# Editing a nanobody against an mRNA interferase

Target, an mRNA interferase: MDVHCGEIKRGEIYWVDFGKTKGSEQGGKRPALVVQNNIGNKHSPTTIVVAITSKRKPNLPTHVILEKDALNGLSSDSLVTCEQIKTIDKARLLDKIGEISPKKQKEVNRAMQISLQTLLMEHSC

Starting nanobody (VHH): QVQLVETGGGLVQPGGSLRLSCTASGFTFSSNTMTWYRQAPGKQRELVAVIFSGGGRTNYTDSVRGRFTISRDNTKNMVYLQMNSLKPEDTAVYYCNVLGSDSWGQGTQVTVSS

Folding the sequences together gives this model.
Amino acid sequence: MDVHCGEIKRGEIYWVDFGKTKGSEQGGKRPALVVQNNIGNKHSPTTIVVAITSKRKPNLPTHVILEKDALNGLSSDSLVTCEQIKTIDKARLLDKIGEISPKKQKEVNRAMQISLQTLLMEHSC
Amino acid sequence: QVQLVETGGGLVQPGGSLRLSCTASGFTFSSNTMTWYRQAPGKQRELVAVIFSGGGRTNYTDSVRGRFTISRDNTKNMVYLQMNSLKPEDTAVYYCNVLGSDSWGQGTQVTVSS
Repeated sequence: MDVHCGEIKRGEIYWVDFGKTKGSEQGGKRPALVVQNNIGNKHSPTTIVVAITSKRKPNLPTHVILEKDALNGLSSDSLVTCEQIKTIDKARLLDKIGEISPKKQKEVNRAMQISLQTLLMEHSC
Repeated sequence: QVQLVETGGGLVQPGGSLRLSCTASGFTFSSNTMTWYRQAPGKQRELVAVIFSGGGRTNYTDSVRGRFTISRDNTKNMVYLQMNSLKPEDTAVYYCNVLGSDSWGQGTQVTVSS
């Protein structure tokens, strides 16, 4: 797979070369979902991704299930692990795999808010 | 307002071919992902094919891969579905759409029967 040389947008799925990592970090070449806003995606040398895995994981509110389909282009049902948020150089982006649906985008937004505690839960009395 | 008009359906024998066309308006066509869906009687609408806005990459559901080809013409705001080697299970109303829209055209009927 070659380095991606085009425009990238939030909601797109790419093969990403995460390289060597430590501990529970997801490393190597694997699918990832672009979650950075598109102003940043246009103007920054970096983007923000969350890892996608086909491995079974505990059912957490920070995980979003992606049933494989023609839109997302995944080879198997997979899990977006929204607690594994990483800023990467765009040079780590390889081939585009697909895109997520608007419904799945809403689920990812919610899962990221939970992961980063930006939800109004600190305001819930 | 998104408007989608599907044409090209018809009655065809198994193994036959049809080419569906979709004229789209009400959005910036060239910057949007376009899709084909189908709905057989008594079933939910299902995704059939996708053509992405950049480089024109395509994808298909497994049941049509190798038989159907999606394409687009950004100068005419049209998307196409070439359907070859048609099977009775391909019988459905076919709809195009733009990703993220809940506005649908009337669709075009494809019937595959001997």

Residues are numbered sequentially along each chain, without an antibody numbering scheme. Every structure and binding outcome here was computed, and none was measured at the bench.

The site combined a target loop bearing Ala70 and Leu71 with the stretch from Lys96, through a strand containing Glu99, to the helical Pro102. The nanobody's Leu47, Val50, Phe52 and Asn59 gathered around that loop, while its Thr33, Arg57 and Leu99 lay along the other stretch. Its framework Asp62 formed a salt bridge with target Lys68. Each mutant was built on, and compared with, the best design so far, called the reference.

## S31G and V50Y

The nanobody's Ser31, in CDR1, grazed target Lys9, while Val50, in CDR2, packed against target Ala70 and Leu71. With S31G and V50Y together, the reference was predicted to remain by far the better binder. The mutant could not be placed reliably on the target. A tyrosine ring may have been too large for valine's space, though the glycine could also have contributed.

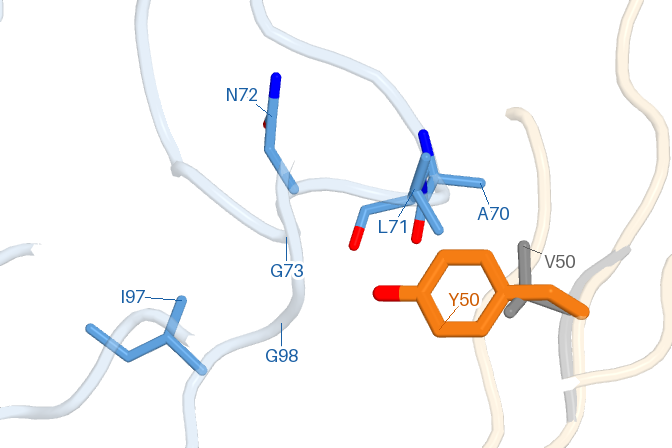
V50Y laid onto the earlier pose near target Ala70 and Leu71, with the old side chain gray, the new one orange and target residues blue. Dashes in these pictures mark polar contacts in a single prediction; the text goes by what most predictions agree on, which may be fewer bonds.

## S31H and F52N

S31H changed the same lightly engaged serine, and F52N replaced a CDR2 ring that rested on target Leu71, Gly98 and Glu99. Predicted affinity came out far behind the reference. No dependable pose emerged. Small, polar asparagine would plausibly have left the ring's packing surface uncovered, but its effect was not separated from the histidine's.

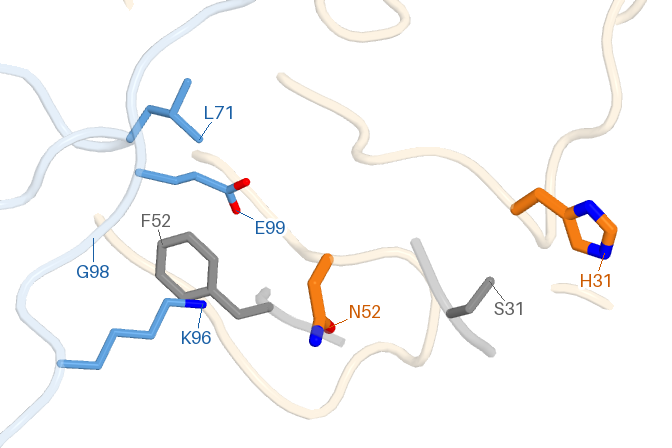
F52N and S31H, shown with target Leu71, Lys96, Gly98 and Glu99.

## T33F

In CDR1, the nanobody's Thr33 hydrogen-bonded to target Glu99. The T33F mutant was modelled as a much looser binder than the reference. Its placement was uncertain. Phenylalanine has no hydroxyl to offer a carboxylate, and its bulk probably crowded the spot as well.

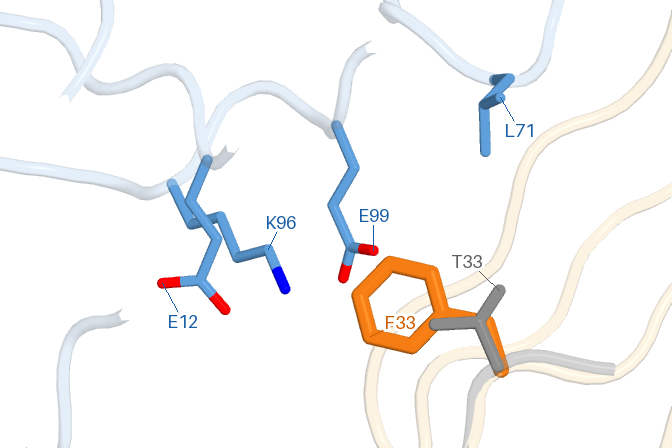
T33F laid onto the earlier pose, with target Glu12, Leu71, Lys96 and Glu99.

## V50M

This edit changed only the nanobody's Val50, which sat against target Ala70 and Leu71. With V50M, the target was expected to be held far more weakly. No convincing complex formed. Since methionine is also hydrophobic, its extra length or lack of branching seemed the likelier problem.

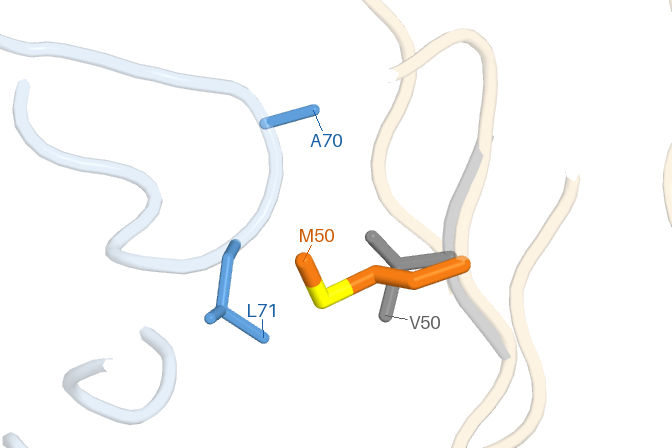
V50M laid onto the earlier pose beside target Ala70 and Leu71.

## V50R and G100D

V50R altered that same packing valine, and G100D replaced a CDR3 glycine that only brushed target Pro102. The sequence containing both was predicted to bind much more loosely. It found no trustworthy pose. A long, charged arginine would be awkward against the target's nonpolar Ala70 and Leu71, and losing glycine might also have restricted CDR3.

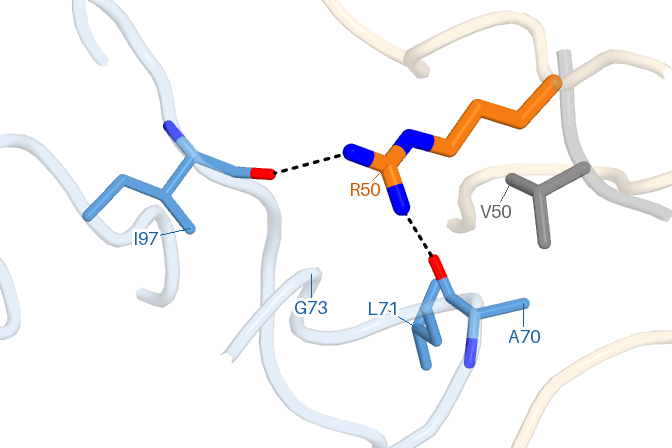
V50R, shown with target Ala70, Leu71, Gly73 and Ile97.

## S31A and S53R

The nanobody's Ser31 made only its glancing contact with target Lys9, and Ser53, in CDR2, had no consistent partner. S31A with S53R was favorable for predicted binding, and this mutant became the reference.

Ala31 made no lasting contact in this model. Arg53, however, formed a salt bridge with target Glu12, hydrogen-bonded to the backbone of Glu7 and packed along Lys9. Its length apparently brought a new patch within reach, outweighing the like charge of nearby target Lys96. The contacts pointed to arginine, although this pair of edits alone could not settle the credit.

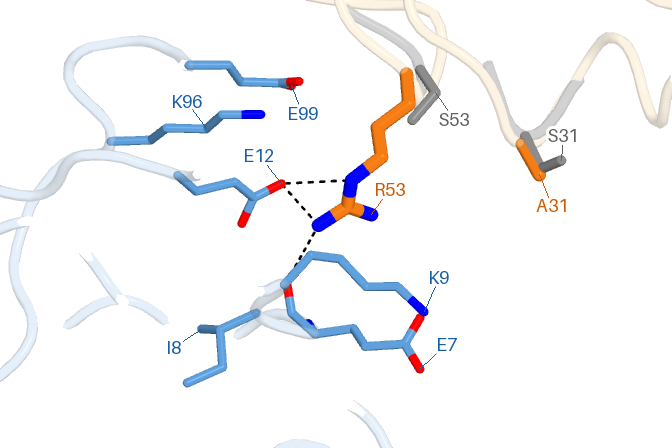
S53R and S31A, shown with target residues including Glu7, Lys9, Glu12 and Lys96.

## L99N

In the new reference, the nanobody's CDR3 Leu99 packed against target Leu71 and Glu99. The L99N mutant was predicted to outperform that design, and the edit was carried forward.

Asn99 still packed on target Leu71, and added hydrogen bonds to Glu99 and the backbone of Ile100. Elsewhere, the nanobody's Thr33 now packed on target Glu99, and its Asp102 gained a salt bridge with target Lys106. An amide probably suited this partly polar surface because it could satisfy groups that leucine merely covered.

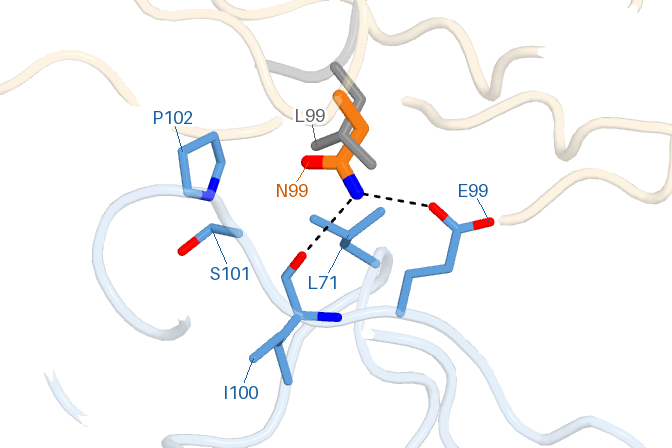
L99N, shown with target Leu71, Glu99, Ile100, Ser101 and Pro102.

## V50I and N59D

Both edits fell in CDR2, where Val50 packed on target Ala70 and Leu71, and Asn59 lay against Ala70 and hydrogen-bonded to its backbone. The computed affinity of the V50I and N59D mutant fell well short of the reference. Its pose was unresolved. Isoleucine added a little bulk, while aspartate removed a donor that a backbone carbonyl could use; either might have been responsible.

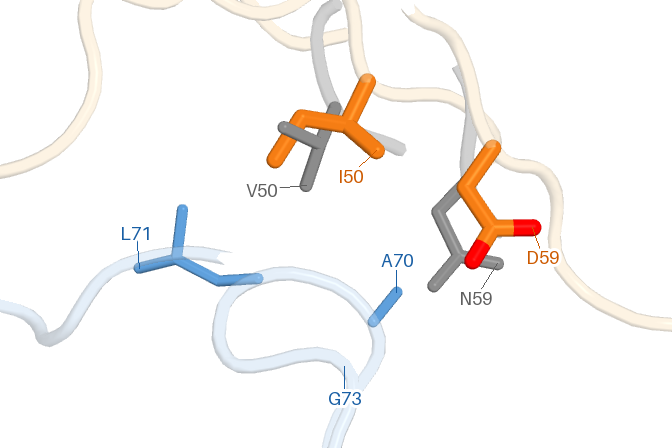
N59D and V50I, shown with target Ala70, Leu71 and Gly73.

## V50L

V50L moved the branch point and added a carbon to the nanobody side chain facing target Ala70 and Leu71. The result was a far looser binder than the reference in the prediction. Again there was no reliable placement. Together with methionine, this suggested a close-fitting space that tolerated little beyond valine's size and shape.

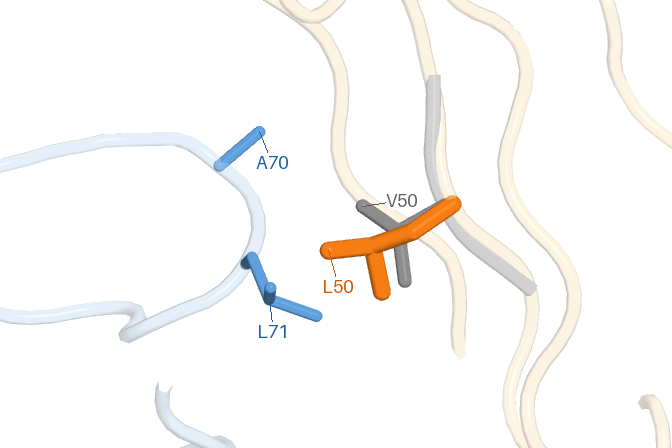
V50L laid onto the earlier pose beside target Ala70 and Leu71.

## T35Y

The nanobody's Thr35, in CDR1, only just reached target Leu71. T35Y was expected to weaken the hold on the target greatly. The mutant did not settle into a credible complex. A light contact need not mean spare room, and the ring may have collided with the target or with neighboring nanobody side chains.

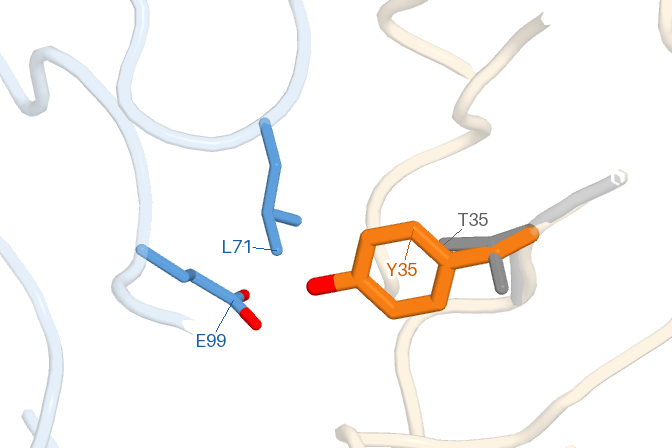
T35Y laid onto the earlier pose, with target Leu71 and Glu99.

## R57I

In the reference, the nanobody's CDR2 Arg57 hydrogen-bonded to the backbone of target Ile97. The sequence containing R57I bound more loosely in the prediction, though the drop was smaller than for T35Y. Ile57 had no persistent target contact. Shorter and without a side-chain donor, it presumably could not replace arginine's link to the strand.

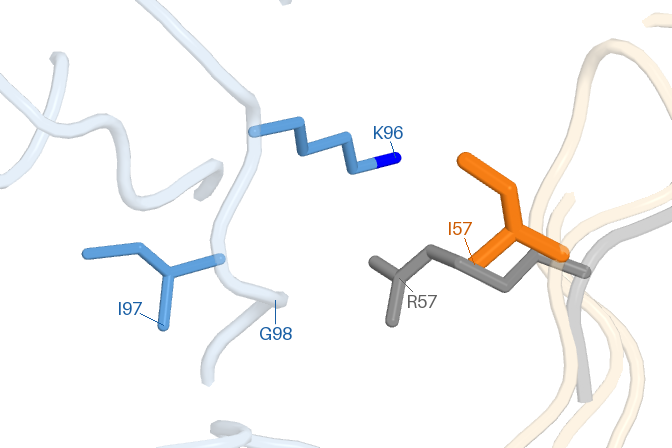
R57I, shown with target Lys96, Ile97 and Gly98.

## R53L

The nanobody's Arg53 engaged target Glu12, Lys9 and the Glu7 backbone, while lying close to the positive charges of Lys9 and Lys96. R53L was strongly unfavorable for predicted binding. Leu53 merely skimmed target Lys9 and Glu12, and the salt bridge from nanobody Asp102 to target Lys106 also disappeared. Any relief from repulsion seemed to be worth much less than arginine's polar bonds.

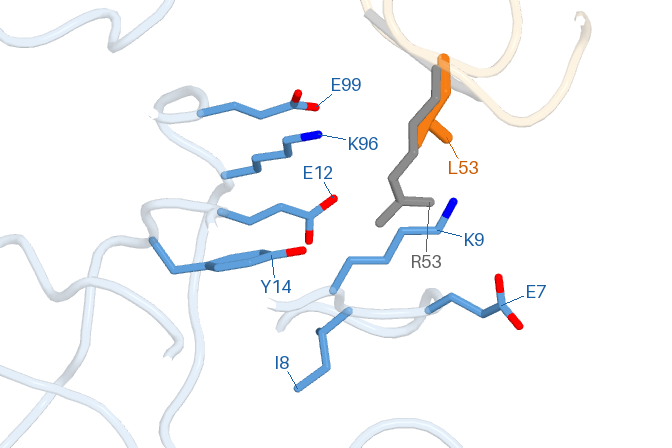
R53L, shown with target residues including Glu7, Lys9, Glu12 and Lys96.

## R53M and R57Y

These edits replaced both CDR2 arginines, Arg53 at the patch around target Glu12 and Arg57 at the backbone of target Ile97. The reference was predicted to stay much the better binder. Met53 scarcely reached target Glu7, and Tyr57 scarcely reached Ile97. Nanobody Phe52 gained packing on target Lys96, but that apparently could not make up for the missing polar bonds. The pair's shares of the loss were not separable.

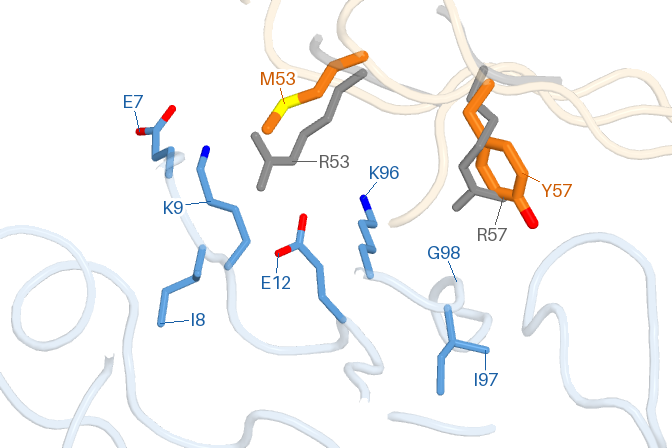
R53M and R57Y, shown with target residues including Glu7, Glu12, Lys96 and Ile97.

## A31I and F52L

In this reference, the nanobody's Ala31 hydrogen-bonded through its backbone to target Lys9, and Phe52 covered target Leu71, Gly98 and Glu99. With A31I and F52L, predicted affinity came out far behind.

Ile31 lost its hold on the target, and Leu52 packed on target Lys96 and Glu99, leaving Leu71 and Gly98. Nanobody Arg57 gained a hydrogen bond to the target's Lys96 backbone, while Asp102 lost its salt bridge to target Lys106. A flat ring may fit over glycine better than leucine does, though isoleucine could share the blame.

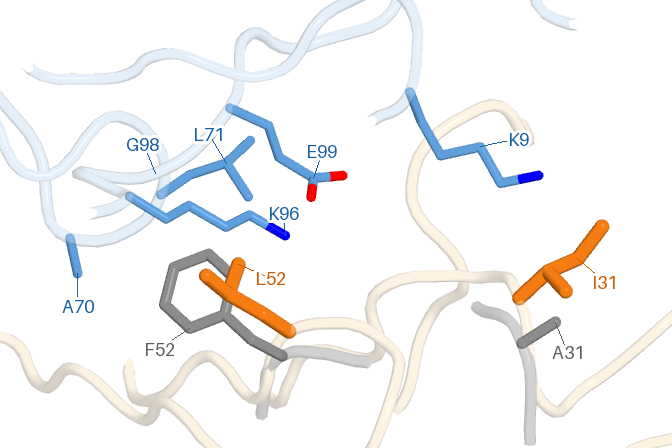
F52L and A31I, shown with target residues including Lys9, Leu71, Lys96, Gly98 and Glu99.

## A31S

A31S restored the original serine where the nanobody's backbone bonded to target Lys9. The mutant was modelled as about as tight a binder as the reference, so alanine stayed. Ser31 made the same main-chain hydrogen bond, which either small residue could evidently support. This also suggested that S53R had supplied the earlier gain when paired with S31A.

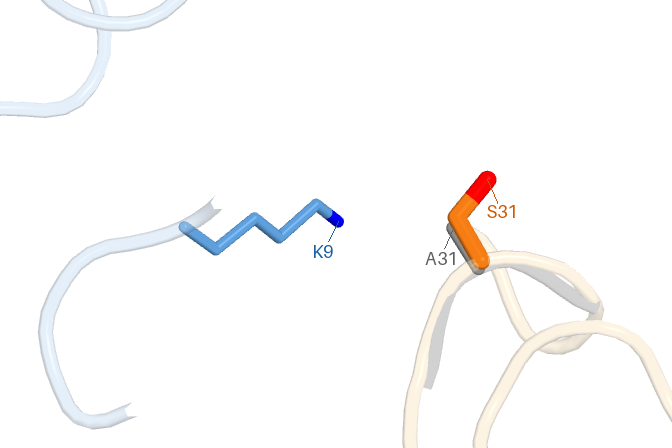
A31S beside target Lys9.

## N59R and S101F

The nanobody's Asn59 packed on target Ala70 and bonded to its backbone, while Ser101, in CDR3, grazed target Pro102. With N59R and S101F, the target was expected to be held more tightly, and both edits entered the reference.

Arg59 kept the contacts with target Ala70 and also hydrogen-bonded to the backbone of Ile97, a bond that nanobody Arg57 now lost. Phe101 still only grazed target Pro102, although nanobody Asp102 gained packing on target Lys106. Arginine's reach and multiple donors plausibly helped by bridging loop and strand, but neither edit was tested alone.

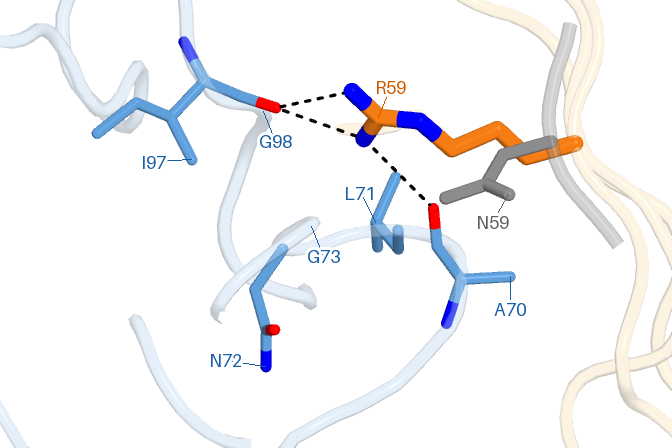
N59R, shown with target residues including Ala70, Leu71, Ile97 and Gly98.

## F101Y

F101Y added a hydroxyl to the nanobody ring that lightly brushed target Pro102. The resulting sequence bound with essentially unchanged predicted tightness, and phenylalanine was retained. Tyr101 made the same marginal contact, its hydroxyl apparently finding no partner.

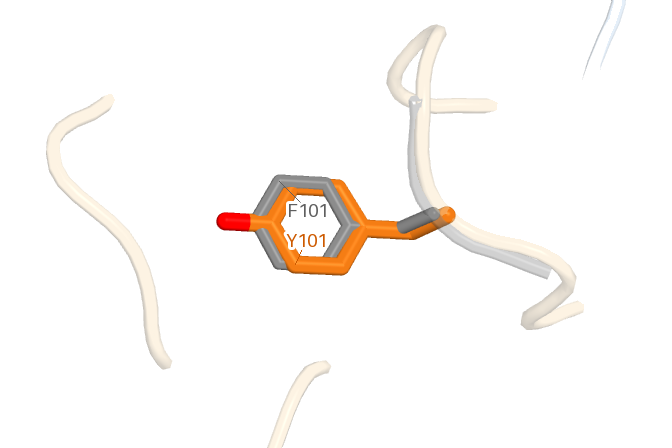
F101Y, with no target residue close enough to be drawn.

## The overall best design

The best design carried S31A, S53R, N59R, L99N and S101F. It was predicted to bind far better than the starting nanobody, with a confidently modelled interface.

Its sequence: QVQLVETGGGLVQPGGSLRLSCTASGFTFSANTMTWYRQAPGKQRELVAVIFRGGGRTRYTDSVRGRFTISRDNTKNMVYLQMNSLKPEDTAVYYCNVNGFDSWGQGTQVTVSS

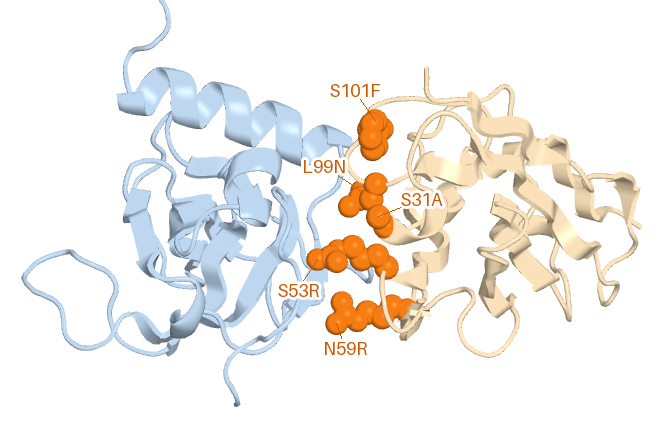
The final complex, with the target pale blue, the nanobody pale orange and side chains differing from the start as orange spheres.

## What this target wants from a binder

The predictions favored a snug, nonpolar center over target Ala70, Leu71 and Gly98, supplied by the nanobody's Leu47, Val50 and Phe52. Every mutant that enlarged Val50 or replaced Phe52 fared far worse, although the Phe52 edits always came with another change.

Around that center, they favored hydrogen-bond donors and complementary charges. Compact Thr33 and Asn99 on the nanobody served target Glu99, with Asn99 also binding the Ile100 backbone. The long Arg53 reached target Glu12 and the Glu7 backbone, Arg59 spanned the backbones of target Ala70 and Ile97, and Asp102 paired with target Lys106.

Nanobody position 31 accepted alanine or serine, and position 101 phenylalanine or tyrosine. The predictions argued against aromatic rings at positions 33 and 35, any added bulk at 50, and hydrophobic replacements for the arginine at 53, or at 57 while it held the target's strand.